Researcher: An arginine stands out at this site on alpha-ribazole phosphatase from an Acidobacteriota bacterium, on a helix beside hydrophobic residues and a strand.

Target: MDESTTVWLVRHGIPNDAEGRCYGRHDLALSPEGIRQAKGVAQQLACEPISHVYSSNLRRAVETAWIIAEPHGLNVQTVDELAEMHFGDLEGLTYHDIQQRYAGIFESWMMRPAETQFPNGESFTRMSGRVLGALDVLLSRHRNQSIAVVAHAGVIRLVLGKTLSIPDNQIFRLAQRYGAINRIRYFEDGPIVELMNG

Starting minibinder: MKLKAKLSTEQAAAFIRRLVEAADKSKSFYILDVTLEAIDPRTSTISLDVDDDDSDEFLKKVVSRFFVLDNLGDDFTIS

Co-folded model of the target and the binder:
């Protein structure tokens, strides 16, 4: 019998005041549309045998995760290591301001994320280490189970990229919609992506 | 342009990697609207949606190059 762990990896719904701004650790709540997106995800996952629901500690992810957990009668457990990239000095700035003052760093992030360190923030390498480390812990705890994990576009693209053997500098080429659903099945001999950007 | 392909699980992963690699070599930044969904343990459907003229030309080059060079088998359909 092949042991596997199923991870439903979900991008949070659209937060309030998200348009035109760079946010990572800026702790926005879900918008009304974001709530509707999360309810759609919850409906799609309601009949899946999910045993645990995890979330980044950021409000938009936590709120999405509680909506997903409700039909299953589960609580949400937060994992700080699943938070979005810390953009440091760029947090909360409009893309116009970023283009004016931080164009080089922003271009590096979009084109060569693996080589990027944000001033007063974090590096891609640090984000990669904390995210993949957290995922390893969850996988070790949930053998032969299905879990839901609510996180962010950067985190999800990193996990998908590793699973698909995409070089780190190329992972942002894959779209992840608000409320996107991904399913990765982790077998002893390797993971398989079963759903991406659903 | 919409591309839909039915591929083995290994072929689907390989196709996504090649799409990303091709996008990375382009002078413009492209975000690929690609969806993957497993039909069964061995087979997956890939959907790629490209909505503008520049993206269509890029996609045509990528798809043409992959099919000419890699001889993808009978599991491929365009719809």
């Amino acid at each position: 019998m092949d042991e596997s762990t199923t991870v439903w990896l979900v991008r949070h719904g659209i937060p309030n005041d998200a348009e035109g701004r760079c946010y990572g650790r800026h702790d926005l709540a879900l918008s009304p549309e974001g709530i509707r997106q999360a309810k759609g995800v919850a409906q799609q996952l309601a009949c899946e045998p999910i045993s645990h629901v995890y979330s980044s500690n950021l409000r938009r992810a936590v709120e999405t995760a509680w909506i997903i957990a409700e039909p299953h009668g589960l609580n949400v457990q937060t994992v700080d290591e699943l938070a979005e990239m810390h953009f440091g000095d760029l947090e909360g700035l409009t893309y116009h301001d970023i283009q004016q003052r931080y164009a080089g760093i922003f271009e590096s992030w979009m084109m060569r994320p693996a080589e990027t360190q944000f001033p007063n923030g974090e590096s891609f390498t640090r984000m990669s280490g904390r995210v993949l480390g957290a995922l390893d812990v969850l996988l070790s705890r949930h053998r032969n189970q299905s879990i839901a994990v609510v996180a962010h576009a950067g985190v999800i693209r990193l996990v998908l990229g590793k699973t698909l053997s995409i070089p780190d500098n190329q992972i942002f080429r894959l779209a992840q919609r608000y409320g996107a659903i991904n399913r990765i099945r982790y077998f002893e001999d390797g993971p398989i992506v079963e759903l991406m950007n659903g | 342009m919409k591309l839909k392909a039915k591929l083995s699980t290994e072929q689907a992963a390989a196709f996504i990697r090649r799409l990303v690699e091709a996008a990375d070599k382009s002078k413009s930044f492209y975000i690929l609207d690609v969806t993957l969904e497993a039909i069964d343990p061995r087979t997956s459907t890939i959907s790629l949606d490209v909505d503008d003229d520049d993206s269509d030309e890029f996609l045509k080059k990528v798809v043409s190059r992959f099919f000419v060079l890699d001889n993808l088998g009978d599991d491929f359909t365009i719809s």

How does the pair fit together?

Modeller: The structures are predictions, and every verdict on binding is computed from them, not measured. Residues numbered above 100 are the target's; the rest are the binder's. The binder's first helix lies against Leu164, Gln170 and that arginine, Arg173. A binder loop follows Arg173 to Ala175, and its second strand pairs with Glu194 and Met196. Each step modifies the baseline, the best design so far.

Researcher: What happens with p.Arg17Trp, p.Val20Ile and p.Leu32Gln?

Modeller: Predicted affinity decreases sharply. Arg17 normally hydrogen-bonds to the Leu164 backbone, while Val20 nestles among Ile166, Gln170, Arg173 and Leu174. Extra bulk may crowd these spots, but no reliable pose emerges to confirm it.

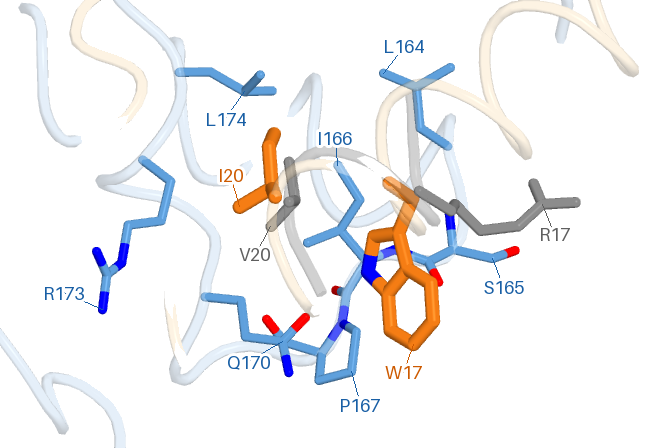
Swaps p.Arg17Trp and p.Val20Ile overlaid on the earlier pose, with old side chains gray, new ones orange, and target residues including Leu164 and Leu174 blue. Throughout, dashed lines are the polar contacts of just the one model drawn; a bond that most other predictions lack is treated as absent in the text.

Researcher: And p.Asp24Gln, p.Phe29Ile and p.Tyr30Leu?

Modeller: These are predicted to be beneficial and enter the baseline. Position 24 trades its Arg173 salt bridge and Gln170 hydrogen bond for hydrogen bonds to the Met111 and Asn169 backbones, plausibly through glutamine's longer reach. Ile29 still rests on Met110 and Met111, while Leu30 only grazes Arg173. No swap can be credited alone.

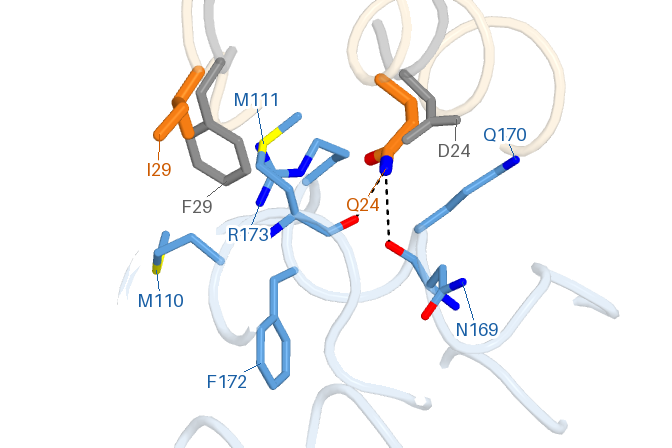
Swaps p.Asp24Gln and p.Phe29Ile near target Met111, Asn169 and Arg173.

Researcher: How about p.Ile16Met, p.Leu30Ile and p.Ile31Glu?

Modeller: Predicted affinity is lower. Glu31 gains a salt bridge with Arg157, but Met16 leaves Leu164 and Leu174 for Met196, and Ile29 loses both its methionines. The lost hydrophobic contact may outweigh the new charge pair.

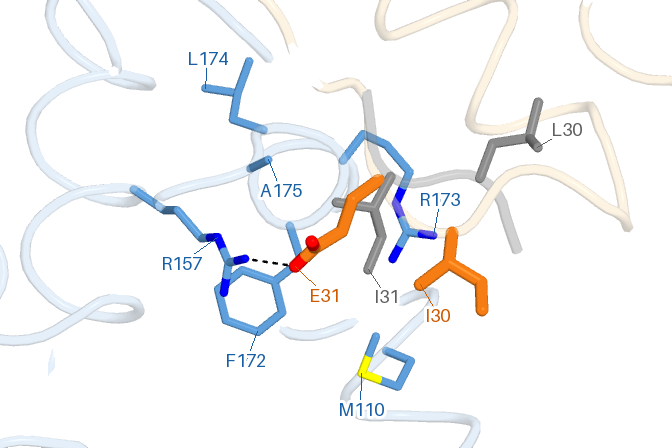
Swaps p.Ile31Glu and p.Leu30Ile near target Arg157 and Ala175.

Researcher: What of p.Gln24Tyr, p.Thr35Arg and p.Arg65Asp?

Modeller: The modelled interaction gets stronger, and this becomes the baseline. Tyr24 gives up glutamine's hydrogen bonds and lies against Asn169 and Gln170, perhaps offering them a broader surface. Arg35 keeps the bond to the Asn197 backbone and adds packing there, despite approaching positively charged Arg177. Position 65, on the second helix, makes no lasting contact. The gain belongs to the set.

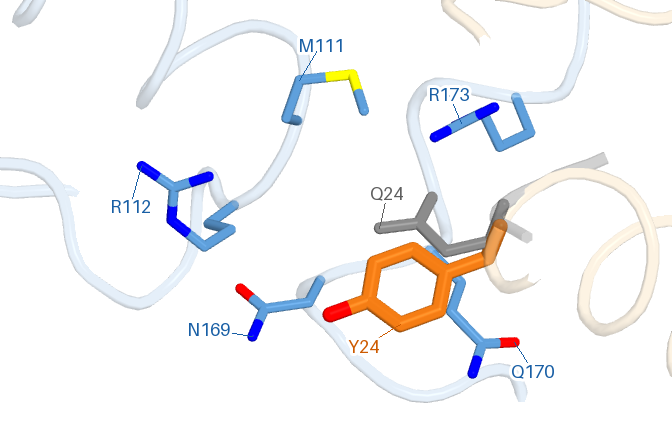
Swap p.Gln24Tyr beside target Asn169 and Gln170.

Researcher: Then p.Ile16Leu, p.Lys27His and p.Ser28Phe?

Modeller: That combination is predicted to be deleterious. Leu16 shifts from Leu174 to Leu164 and Met196, and His27 loses lysine's faint touch on Met111. Positions 28 and 30 lose their backbone hydrogen bonds to Arg173, suggesting a loosened loop.

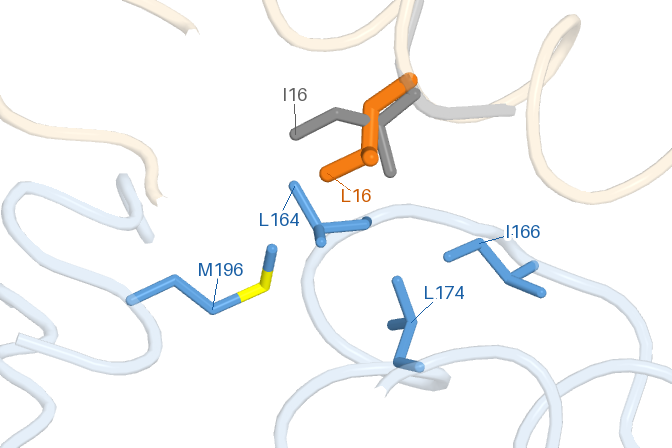
Swap p.Ile16Leu among target Leu164, Leu174 and Met196.

Researcher: What do p.Leu32Ala, p.Val34Ile and p.Leu36Ile do?

Modeller: Predicted affinity is far lower. Ala32 loses the backbone pairing with Arg173 and Ala175, Ile34 loses Leu174, and Ile36 no longer pairs with Met196. Side chains may matter here by holding the backbone in place.

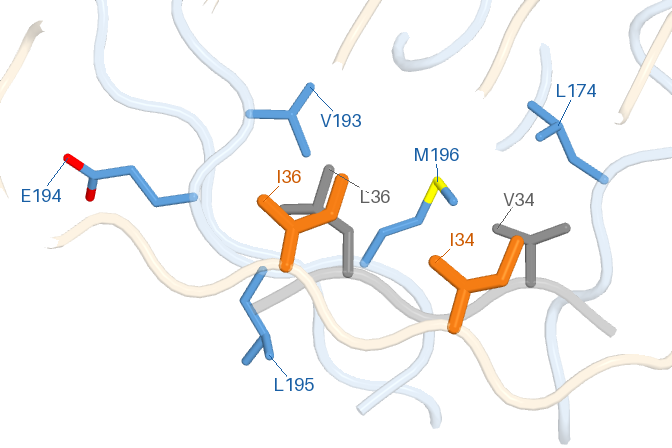
Swaps p.Leu36Ile and p.Val34Ile near target Leu174, Val193 and Met196.

Researcher: And p.Leu30Ala, p.Leu32Ala and p.Val34Met?

Modeller: The modelled interaction gets much weaker. Both alanines lose their backbone bonds to Arg173, and Met34 keeps Met196 but not Leu174. Trimming the leucines probably leaves the loop poorly supported.

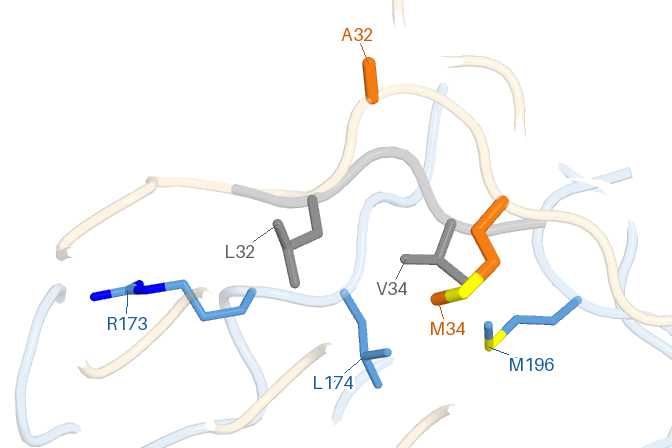
Swaps p.Val34Met and p.Leu32Ala near target Arg173, Leu174 and Met196.

Researcher: What about p.Tyr24Glu, p.Asp33Ala and p.Arg35Met?

Modeller: They are predicted to be strongly deleterious. No trustworthy pose results, so I can only note that they remove the ring beside Gln170 and the polar side chains around Asn197, with which Asp33 forms a hydrogen bond.

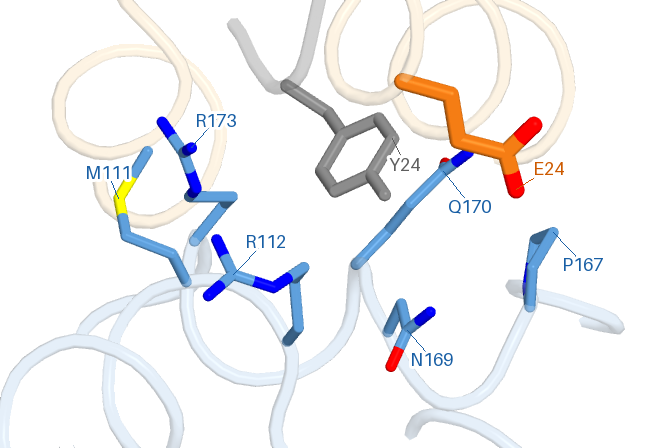
Swap p.Tyr24Glu overlaid on the earlier pose near target Asn169 and Gln170.

Researcher: How do p.Ala23Leu, p.Tyr24Phe and p.Arg35His fare?

Modeller: Predicted affinity decreases steeply, and the binder's placement is uncertain. Ala23 sits close to Arg173, where leucine may not fit. The missing tyrosine hydroxyl or the shorter side chain facing Asn197 could also contribute.

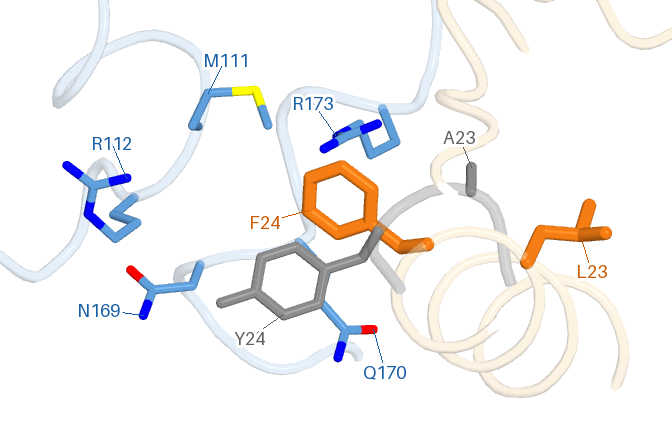
Swaps p.Tyr24Phe and p.Ala23Leu overlaid on the earlier pose near target Gln170 and Arg173.

Researcher: And p.Ile29Glu, p.Leu36Pro and p.Ser47Thr?

Modeller: Together they are predicted to be neutral, so the baseline stays. Glu29 keeps Met111 and adds a backbone bond to Arg173. Pro36 loses Val193 and Glu194 but still pairs with Met196, presumably through its carbonyl, since proline has no amide hydrogen. Position 47, on the third strand, has no stable target contact.

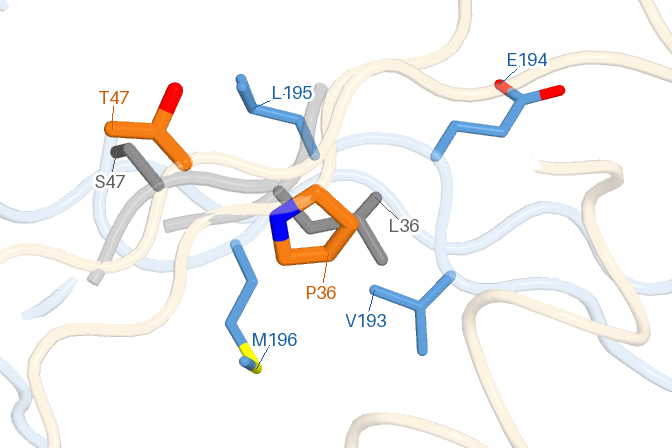
Swaps p.Leu36Pro and p.Ser47Thr, with target Val193 to Met196.

Researcher: What follows from p.Ile16Asn, p.Val20Ala and p.Ala38Glu?

Modeller: Predicted affinity is much lower, with no dependable pose. The helix swaps take away hydrophobic surface facing Leu174, and Glu38 would bring a negative charge beside Glu194. Either could be costly.

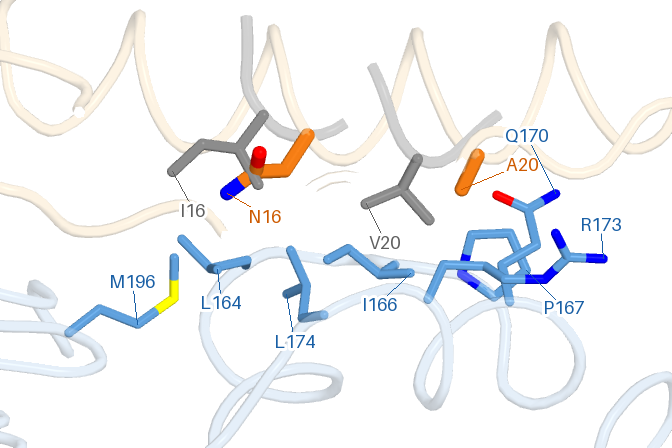
Swaps p.Val20Ala and p.Ile16Asn overlaid on the earlier pose near target Ile166 and Leu174.

Researcher: Consider p.Lys27Met, p.Ser28Asp and p.Val34Gln.

Modeller: The modelled interaction gets far weaker, and no convincing complex forms. Gln34 would put a polar amide against Leu174 and Met196, though changing the loop beside Met111 and Arg173 might matter as much.

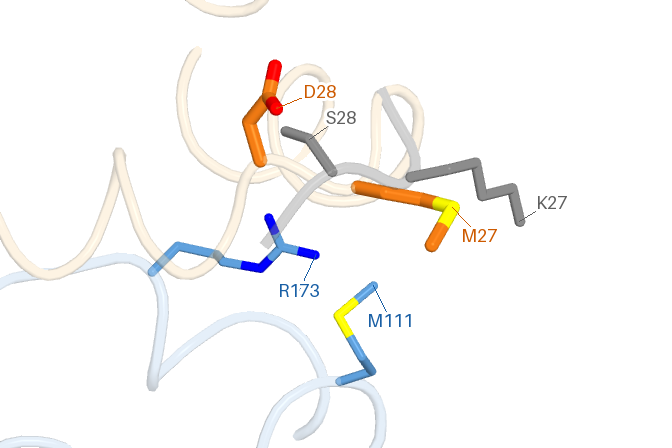
Swaps p.Lys27Met and p.Ser28Asp overlaid on the earlier pose near target Met111 and Arg173.

Researcher: What about p.Arg17Lys, p.Tyr24Arg and p.Glu37Asp?

Modeller: Predicted affinity decreases greatly. Lys17 keeps Ser165 but loses Leu164, hydrogen bond included, which suggests that positive charge cannot substitute for arginine's guanidinium group. Arg24 retains Gln170 but not Asn169, while Asp37 still meets Leu195.

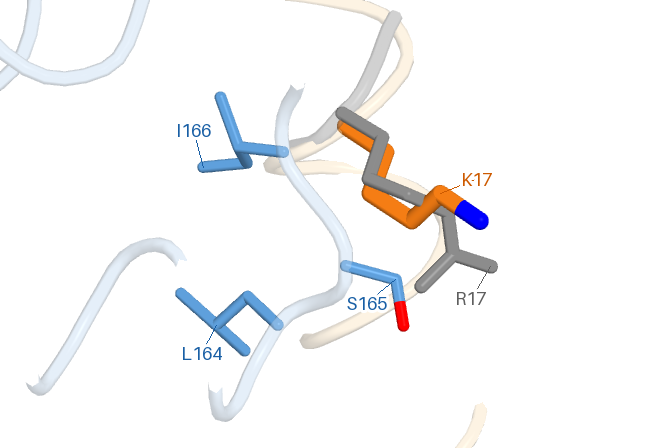
Swap p.Arg17Lys beside target Leu164 and Ser165.

Researcher: And p.Leu30Phe, p.Leu32Ala and p.Glu37Pro?

Modeller: These are predicted to be highly deleterious, leaving no credible pose to inspect. Both leucines that bond to Arg173 through their backbones are replaced, and proline may distort the strand beside Leu195.

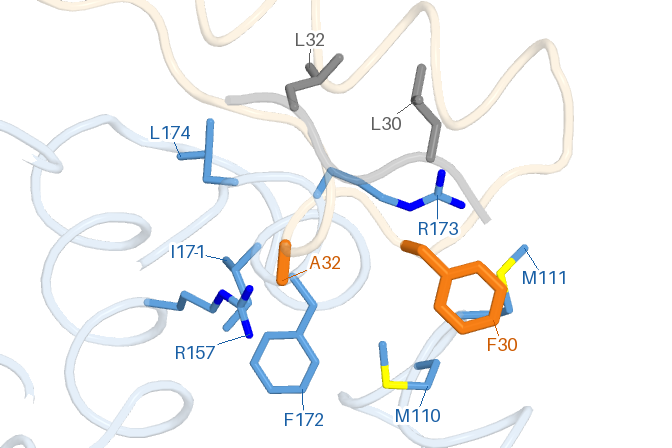
Swaps p.Leu32Ala and p.Leu30Phe overlaid on the earlier pose near target Phe172 and Arg173.

Researcher: How about p.Thr9Glu, p.Arg17Asp and p.Val20Phe?

Modeller: Predicted affinity falls a long way, and the pose is unresolved. Aspartate cannot donate arginine's hydrogen bond to Leu164, and phenylalanine may overfill valine's niche. Thr9 merely brushes Ile192 in the baseline.

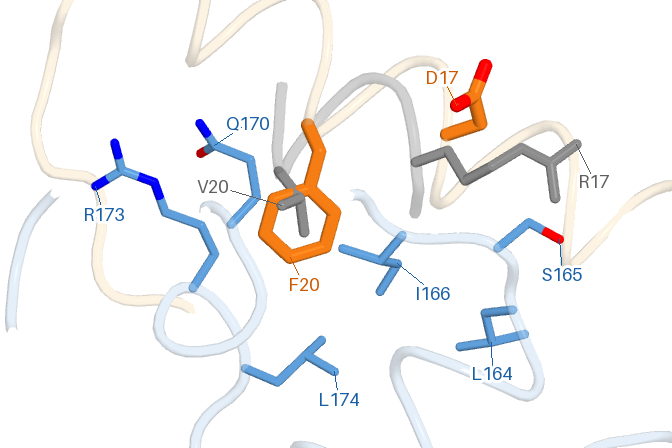
Swaps p.Val20Phe and p.Arg17Asp near target Leu164, Ile166 and Leu174.

Researcher: Then p.Ile29Leu, p.Ile31Leu and p.Glu37Asp?

Modeller: Predicted affinity is essentially unchanged, and the baseline stands. Leu29 moves from Met111 to Met110, Leu31 keeps Ala175, and Asp37 keeps Leu195. Ile16 and Val34 lose Leu174, but new contacts elsewhere may compensate.

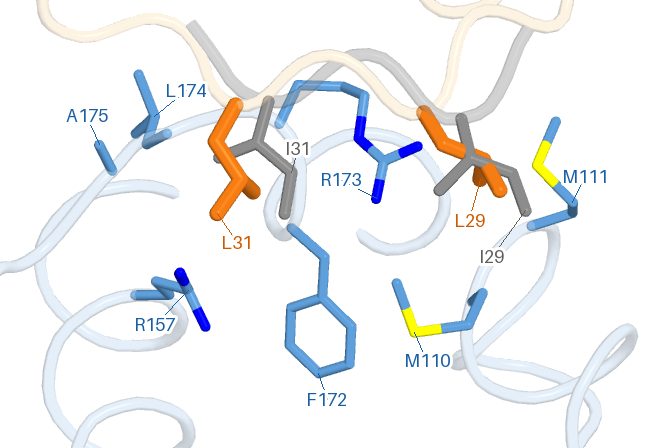
Swaps p.Ile31Leu and p.Ile29Leu near target Met110, Met111 and Ala175.

Researcher: What do p.Leu32Val, p.Arg35Lys and p.Ala38Tyr do?

Modeller: The modelled interaction gets substantially weaker. Val32 and Tyr38 preserve their backbone pairing, but Lys35 loses the hydrogen bond to Asn197, and Ser28 and Leu30 lose theirs to Arg173. These changes only partly explain so large a drop.

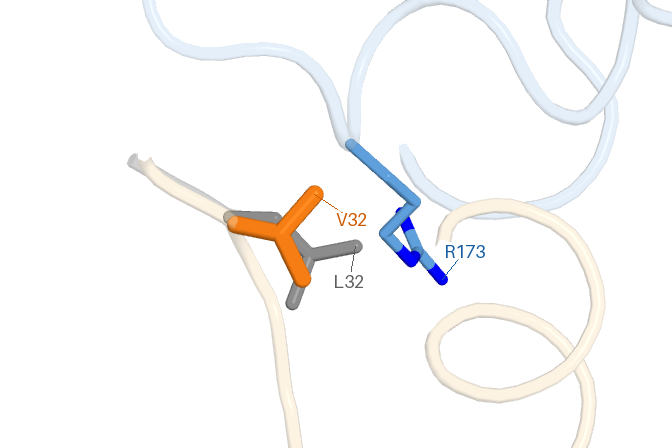
Swap p.Leu32Val beside target Arg173.

Researcher: Which design comes out best overall?

Modeller: The baseline from the fourth step, carrying p.Asp24Tyr, p.Phe29Ile, p.Tyr30Leu, p.Thr35Arg and p.Arg65Asp. Its interface is confidently modelled, and its predicted affinity is higher than the starting design's.

Final sequence: MKLKAKLSTEQAAAFIRRLVEAAYKSKSILILDVRLEAIDPRTSTISLDVDDDDSDEFLKKVVSDFFVLDNLGDDFTIS

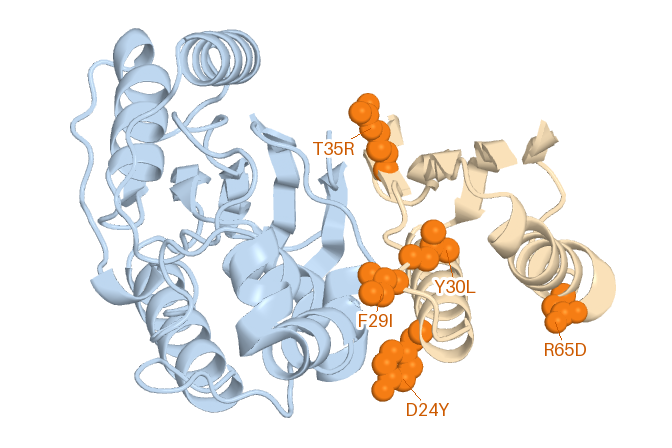
The final complex, with the target pale blue, the binder pale orange, and side chains that differ from the start as orange spheres.

Researcher: So what does this target want from a binder?

Modeller: Swaps come in groups, so preferences at single positions are inferences. On the helix, the predictions favor Ile16 and compact Val20 against the hydrophobic patch around Leu174, Arg17 bonding to the Leu164 backbone, a small residue at 23, and Tyr24 over Asn169 and Gln170.

In the loop, they favor backbone hydrogen bonds to Arg173 and Ala175, with leucine at 32; the starting salt bridge to Arg173 appears dispensable. Along the strand, they favor hydrophobic Val34, Arg35 bonding to Asn197, and backbone pairing from position 36 and small Ala38 to Met196 and Glu194. Positions 29, 31, 36 and 37 tolerate some substitutions.

They argue against resizing Val20, replacing Arg17, shrinking Leu32, or putting polar side chains against Leu174.